A protein surface that mixes charged side chains, exposed backbone and patches of hydrocarbon poses a chemical problem: a binder must cover the greasy parts without stripping water from polar groups it cannot pair. Here the surface belongs to a DUF6036 domain-containing protein from Actinomycetes, and the binder is a three-helix minibinder of 79 residues. Every structure and change in binding described is predicted, not measured.

Target sequence: MSLDDPLLDRTAIGDAFRRLGDRLARRGVVADLYIFGGAAMALAYDARRATRDIDAVFQPHGIVLDEARAVADELGLPHWWLNEQASAYVAPGGDATAPRVFDHPGLRVSAASPEHLLAMKVLAARRRDAEDIRFLVDHLGLSSAEQVLALCAEIFPEEEVPGRARLVLDDVFEDS

Starting binder, in which the edits are made: SKEEELKEKIEDFKEEFKKKLKDNKKVYEEEDELDDEEIEEKTNDFSKFMDKFEDMVLKYFPKISLDDFAYYQYLLRKN

Predicted complex (target, then binder):
Amino acid sequence: MSLDDPLLDRTAIGDAFRRLGDRLARRGVVADLYIFGGAAMALAYDARRATRDIDAVFQPHGIVLDEARAVADELGLPHWWLNEQASAYVAPGGDATAPRVFDHPGLRVSAASPEHLLAMKVLAARRRDAEDIRFLVDHLGLSSAEQVLALCAEIFPEEEVPGRARLVLDDVFEDS
Amino acid sequence: SKEEELKEKIEDFKEEFKKKLKDNKKVYEEEDELDDEEIEEKTNDFSKFMDKFEDMVLKYFPKISLDDFAYYQYLLRKN
């Protein structure tokens, strides 16, 4: 990761989405984005000050990526500021309670619900997500790793939680 | 049915997807060790794969919703 890459705070994300929405609207397109990861934490739950990029799934894919590159050029952002690298980890049953976090004639953005964010992060079991996991368990009022694992099983019934995820959860609940 | 045919076609994409996911996981987990050009190259490679996948899905469902598209993306990962 380059130290020169800008970080996106709430204001910068809003500006980028507005520009993206304007560009899509000029092409007669209304795109849908479902964001997760650090951007969802920042925009929907004020749990982060900034994020390096926006993890999302979106439709239409090609035109959204094309216009996102143009927005990157306008704002001096890396071309991957909006990306689908983690899109394979979105839950198969949908996310009925995902809050709308941005609404524009050309762009509608929803963020993953806290339950879905938590389940995704636990399944990824990355050490750098421990603070986000801690925030989400507190936000949801969960008090044990067992409650979190039960939630993961509800949202991802066909996935096995990796053994290292338990270690992350034990660390999270050890300090509470 | 269109959905059954699509699911059969998704099976054809799983091998390439698993390779791209492994490469993407390295970018995602090791980005501090990669420069911006390496990150961009690997991100673009993944995006090109996802463009092909979307093109295939749209042949079956030209006006697919985001929820339904995300479901078919999930099927790429399912064993």

Swapped into the starting design, Glu29Pro is predicted to impair binding. Glu29, in helix 1, only grazes the target's Arg128, yet the mutant cannot be placed reliably on the target. Proline lacks the amide hydrogen a helix needs, so the cost may lie in the backbone.

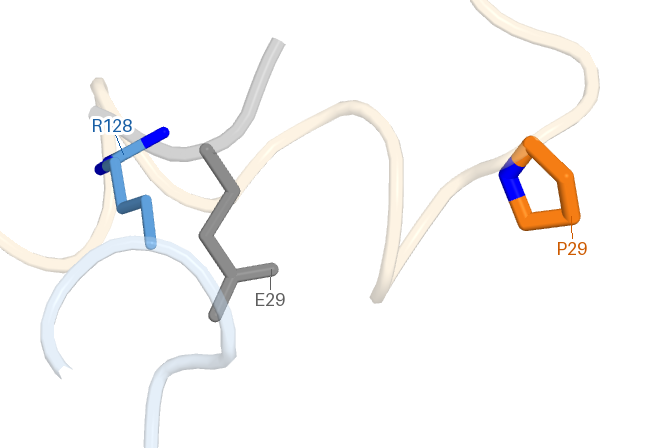
Glu29Pro beside target Arg128, with the old side chain gray, the new one orange and target residues blue. In every panel, a dashed line is a polar contact in that particular model; some don't hold up in repeat predictions, and the text doesn't count them.

Asn24Asp+Phe69Tyr is a weaker predicted binder than the start. Asn24 hydrogen-bonds to both the backbone and side chain of target Gln85, while Phe69 brushes target Phe58 and Gln59. The mutant's placement is uncertain. Aspartate cannot donate hydrogen bonds as asparagine does, a plausible cause, although either edit could be responsible.

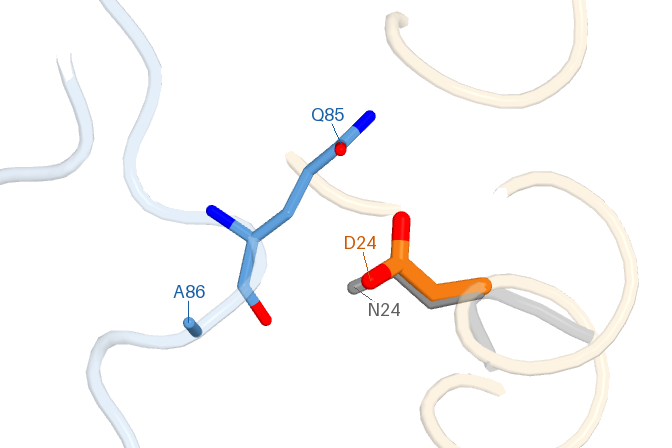
Asn24Asp beside target Gln85 and Ala86.

Applied to the same binder, Glu33Ile+Glu54Leu is predicted to be detrimental. Glu33 has no lasting target contact, whereas Glu54, in helix 2, hydrogen-bonds to the backbone of target His61 and Gly62. No dependable complex emerges. Leucine cannot make those bonds, which makes it the likelier culprit.

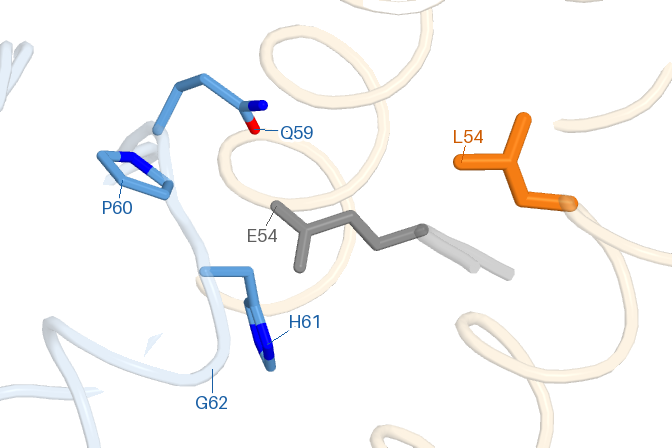
Glu54Leu beside target Gln59, Pro60, His61 and Gly62.

The Asp36Glu mutant's modelled grip is no tighter or looser than before, so the start remains the best design so far. Either acid rests against target Trp80 and lies near the like charge of target Asp5. An extra methylene changes neither relationship.

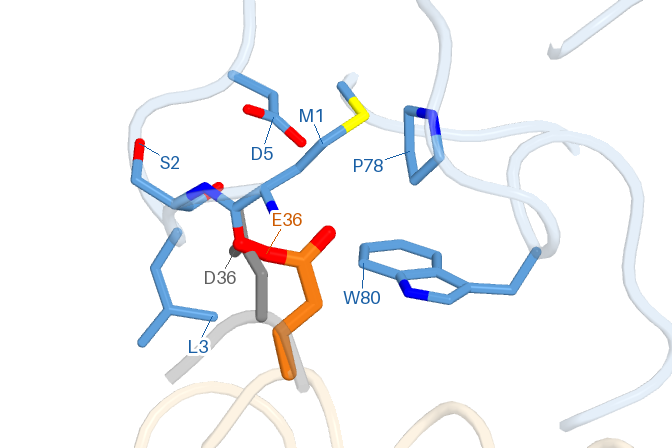
Asp36Glu near target Asp5 and Trp80.

In silico, Asp51Thr improves affinity and is carried forward. Asp51, in helix 2, lies against target His61 and hydrogen-bonds to it; threonine only skims target His61 and Leu65. Meanwhile the binder's Glu54 trades its bond to target Gly62 for one to Gln59, which binder Phe69 now also contacts. The benefit may come from this resettling, or from removing a charge that is costly to bury.

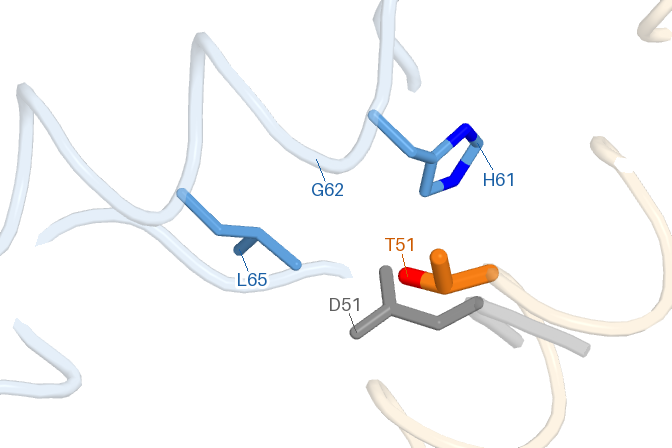
Asp51Thr beside target His61, Gly62 and Leu65.

Met50Ile looks like a better binder in the model, and it too is kept. Methionine contacts target His61 and Glu84, isoleucine only His61. The binder's Thr51 and Glu54 gain contacts with target Gly62, and its Ile64 meets target Gln59, although its Leu21 leaves target Ala88. A shorter side chain may let neighbouring residues sit closer.

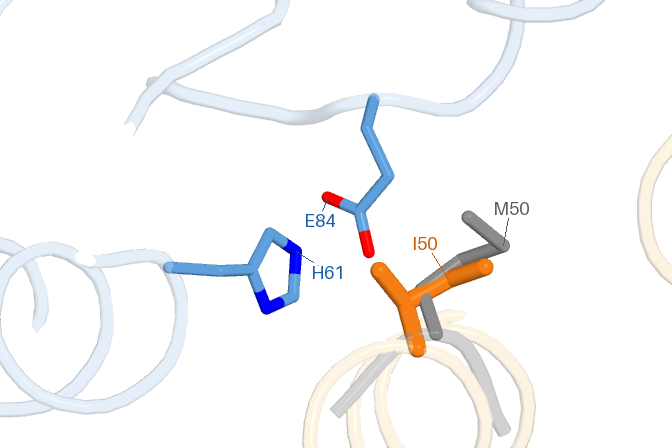
Met50Ile beside target His61 and Glu84.

Swapped into the best design so far, Ile50Leu+Leu66Tyr severely impairs predicted binding. Ile50 touches target His61, while Leu66, in helix 3, nestles against the target's strand residues Asp32 to Tyr34 and Val57 to Gln59. The mutant finds no convincing fit. Tyrosine may be too bulky for that niche, but the two edits are not separated here.

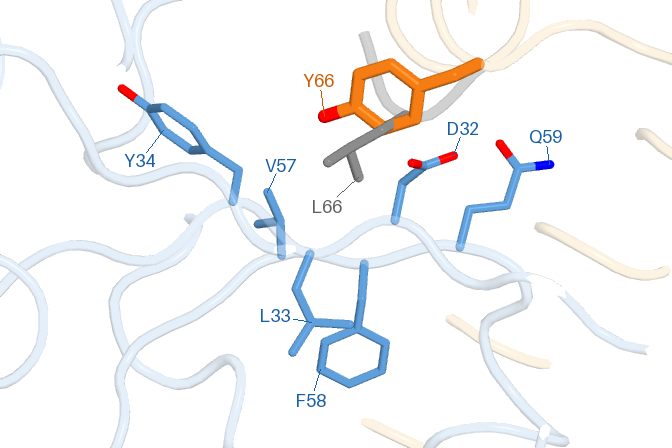
Leu66Tyr among target Asp32, Leu33, Tyr34, Val57, Phe58 and Gln59.

Asp36Asn+Glu40Asp is computed to be an equally effective binder and is not retained. Asparagine removes the like-charge pairing with target Asp5, but shortening Glu40 gives up its hydrogen bond and packing with target His79. A gain and a loss may cancel, or both may be small.

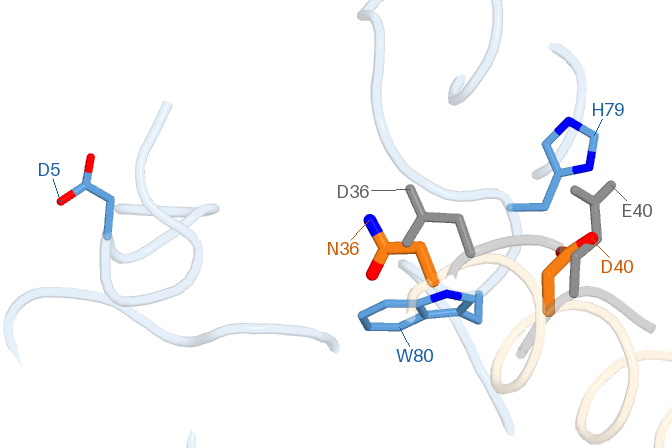
Asp36Asn+Glu40Asp near target Asp5, His79 and Trp80.

Lys78Tyr is predicted to be highly detrimental to binding. Lys78, just beyond helix 3, forms a salt bridge with target Glu158 in the starting design but now makes only glancing contact. The mutant has no trustworthy placement. Losing a positive charge near an acid could hurt, though so faint a contact does not explain so large an effect.

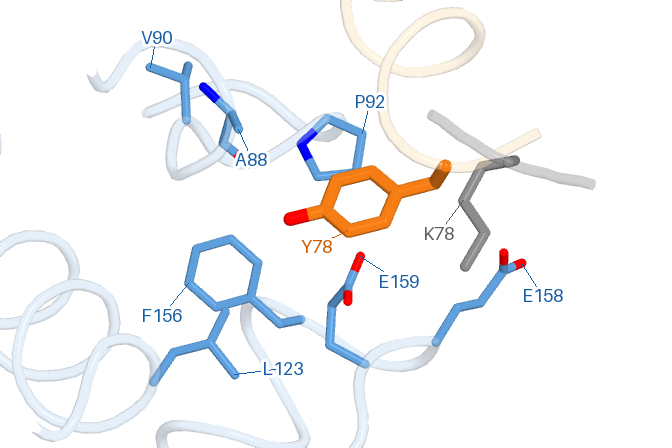
Lys78Tyr near target Pro92, Phe156, Glu158 and Glu159.

The Ala70Ile mutant's predicted grip is tighter than before, making it the best design so far. Alanine, in helix 3, makes no consistent contact, whereas isoleucine reaches target Val57 and Val90. Extending hydrocarbon toward two valines probably shields greasy surface from water without sacrificing an existing interaction.

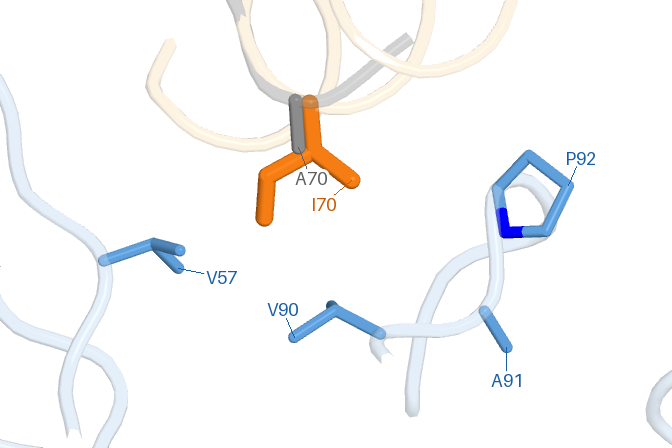
Ala70Ile beside target Val57, Val90, Ala91 and Pro92.

With Leu66Ile, computed affinity declines steeply. Leucine's broad contact with the target strands around Leu33 and Phe58 gives way to an ill-defined complex. Isoleucine has the same size and similar greasiness but branches nearer the backbone, so this single edit suggests that the niche selects for shape.

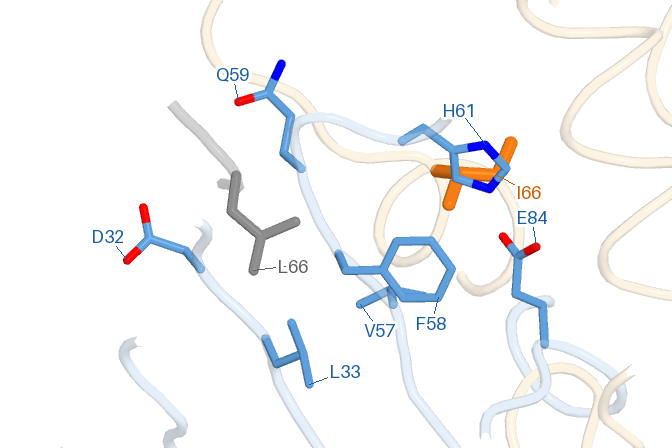
Leu66Ile among target Asp32, Leu33, Val57, Phe58 and Gln59.

Ser47Asn looks like neither a better nor a worse binder in the model, and serine stays. Asparagine keeps the contact with target Leu65 but drops the hydrogen bond to target Glu84, while binder Thr43 gains packing against target Gln85. That bond appears dispensable, or its loss is offset.

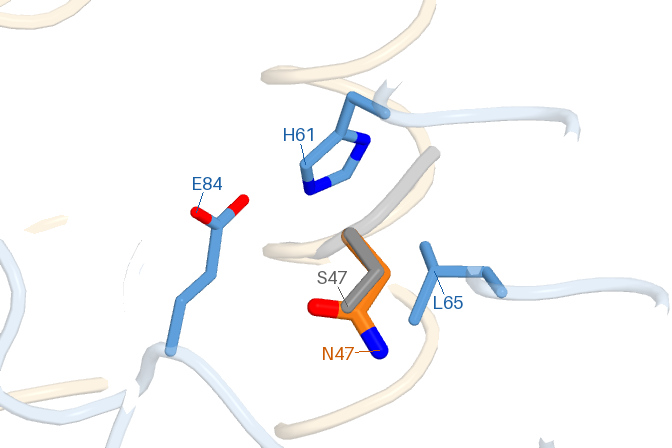
Ser47Asn beside target His61, Leu65 and Glu84.

Introducing Glu54Asn greatly impairs predicted binding. Glu54 lies along target Pro60 and His61, hydrogen-bonding to Gln59 and the His61 backbone. With asparagine, the binder's position is no longer clear. Polarity alone seems insufficient; glutamate's reach, its charge or both probably matter.

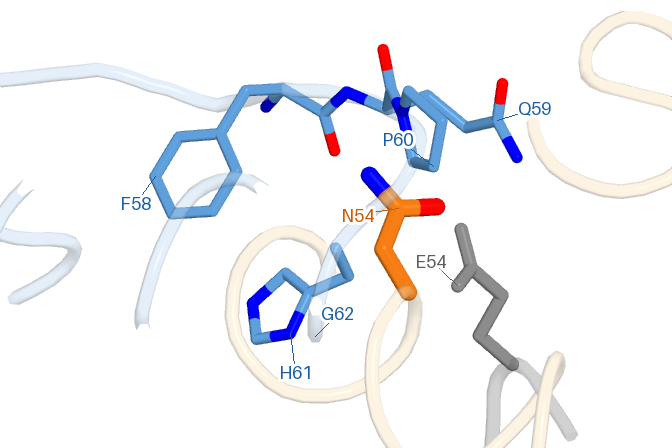
Glu54Asn beside target residues Phe58 to Gly62.

Ile50Thr is expected to bind about as well as the best design so far and is set aside. Threonine keeps target His61 and adds Glu84. Binder helix 1 gains hydrogen bonds to target Gln85, Arg126 and Arg128, while losses include the bond from binder Thr51 to target His61. These shifts may balance, and position 50 apparently tolerates some polarity.

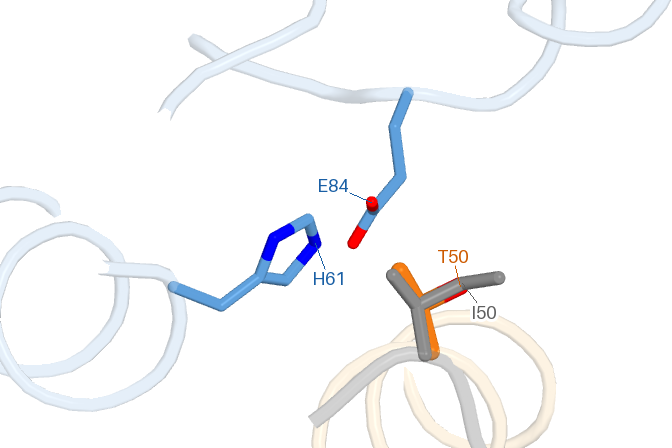
Ile50Thr beside target His61 and Glu84.

Glu54Phe is predicted to be very damaging to binding. The ring cannot replace glutamate's hydrogen bonds to target Gln59 and the His61 backbone, and no reliable arrangement is found. Together with the asparagine and leucine mutants, this points to a need for a long hydrogen-bond acceptor.

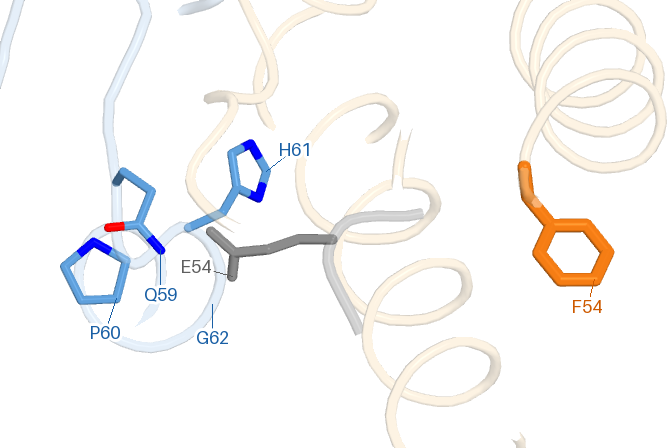
Glu54Phe beside target Gln59, Pro60, His61 and Gly62.

The modelled grip of Phe17Tyr+Ile50Met is tighter than before, and both edits are carried forward. Phe17, in helix 1, has no stable target contact; tyrosine just reaches target Ala88. The restored methionine spans target His61 and Glu84. Binder Glu31 gains contact with target Met1, while binder Lys78 loses a salt bridge to target Glu158. Isoleucine outranked methionine earlier, but in a different background, so neither edit can take sole credit.

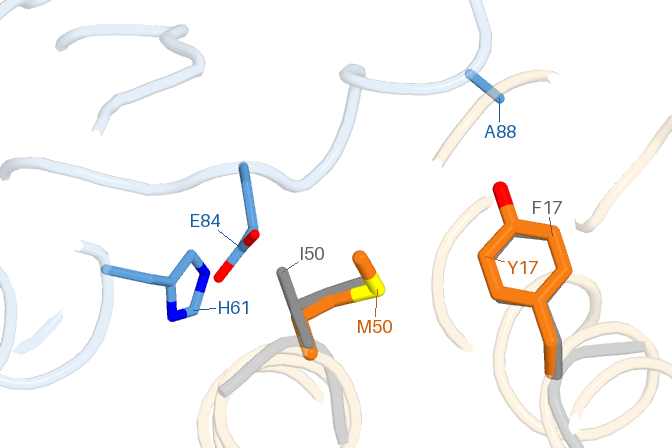
Phe17Tyr+Ile50Met with target His61, Glu84 and Ala88.

In silico, the affinity of Tyr74Phe is on par with the best design so far, so tyrosine stays. Either ring, projecting from helix 3, rests on target Pro92. Removing the hydroxyl costs a hydrogen bond to target Glu158, while binder Gln73 gains one to target Ser87. The hydroxyl therefore seems optional.

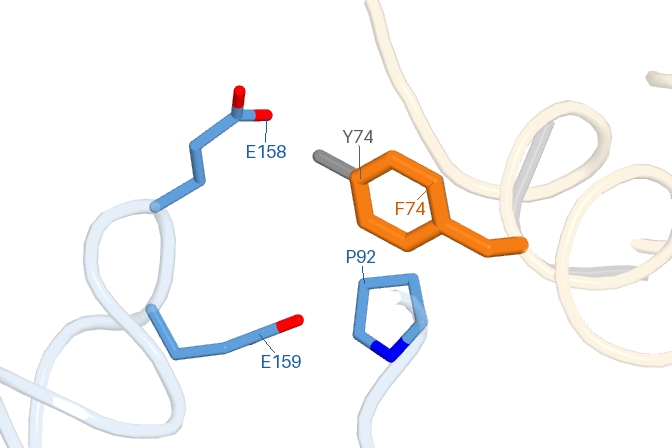
Tyr74Phe beside target Pro92, Glu158 and Glu159.

The best design overall is the start plus Phe17Tyr+Asp51Thr+Ala70Ile. It is predicted to bind far better than the start, through a confidently modelled interface.

Its sequence: SKEEELKEKIEDFKEEYKKKLKDNKKVYEEEDELDDEEIEEKTNDFSKFMTKFEDMVLKYFPKISLDDFIYYQYLLRKN

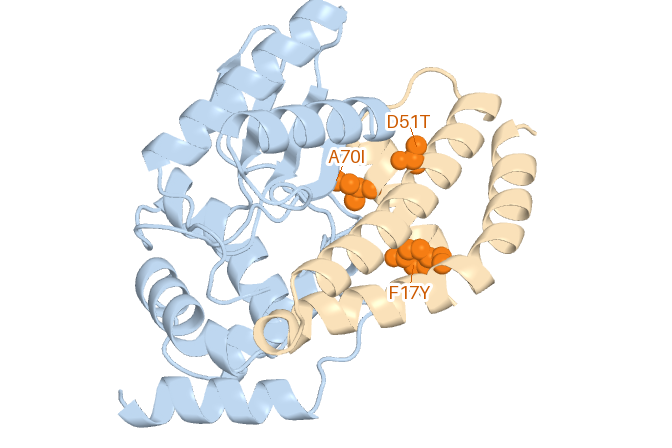
The final complex, with the target pale blue, the binder pale orange and side chains that differ from the start as orange spheres.

The predictions favor a binder anchored by two kinds of side chain: leucine at 66, shaped to the target's strands, and glutamate at 54, bonding to target Gln59 and the His61 backbone. Around them they favor isoleucine at 70 to cover target Val57 and Val90, and neutral threonine over aspartate at 51. Tyr17 with Met50 is favored as a pair, and Lys78 is worth keeping, as probably is Asn24 facing target Gln85.

Binder positions 36, 40, 47, 50 and 74 tolerate some substitution. The predictions argue against proline at 29, tyrosine at 78, replacing the carboxylate at 54, and reshaping the side chain at 66, even with an isomer of leucine.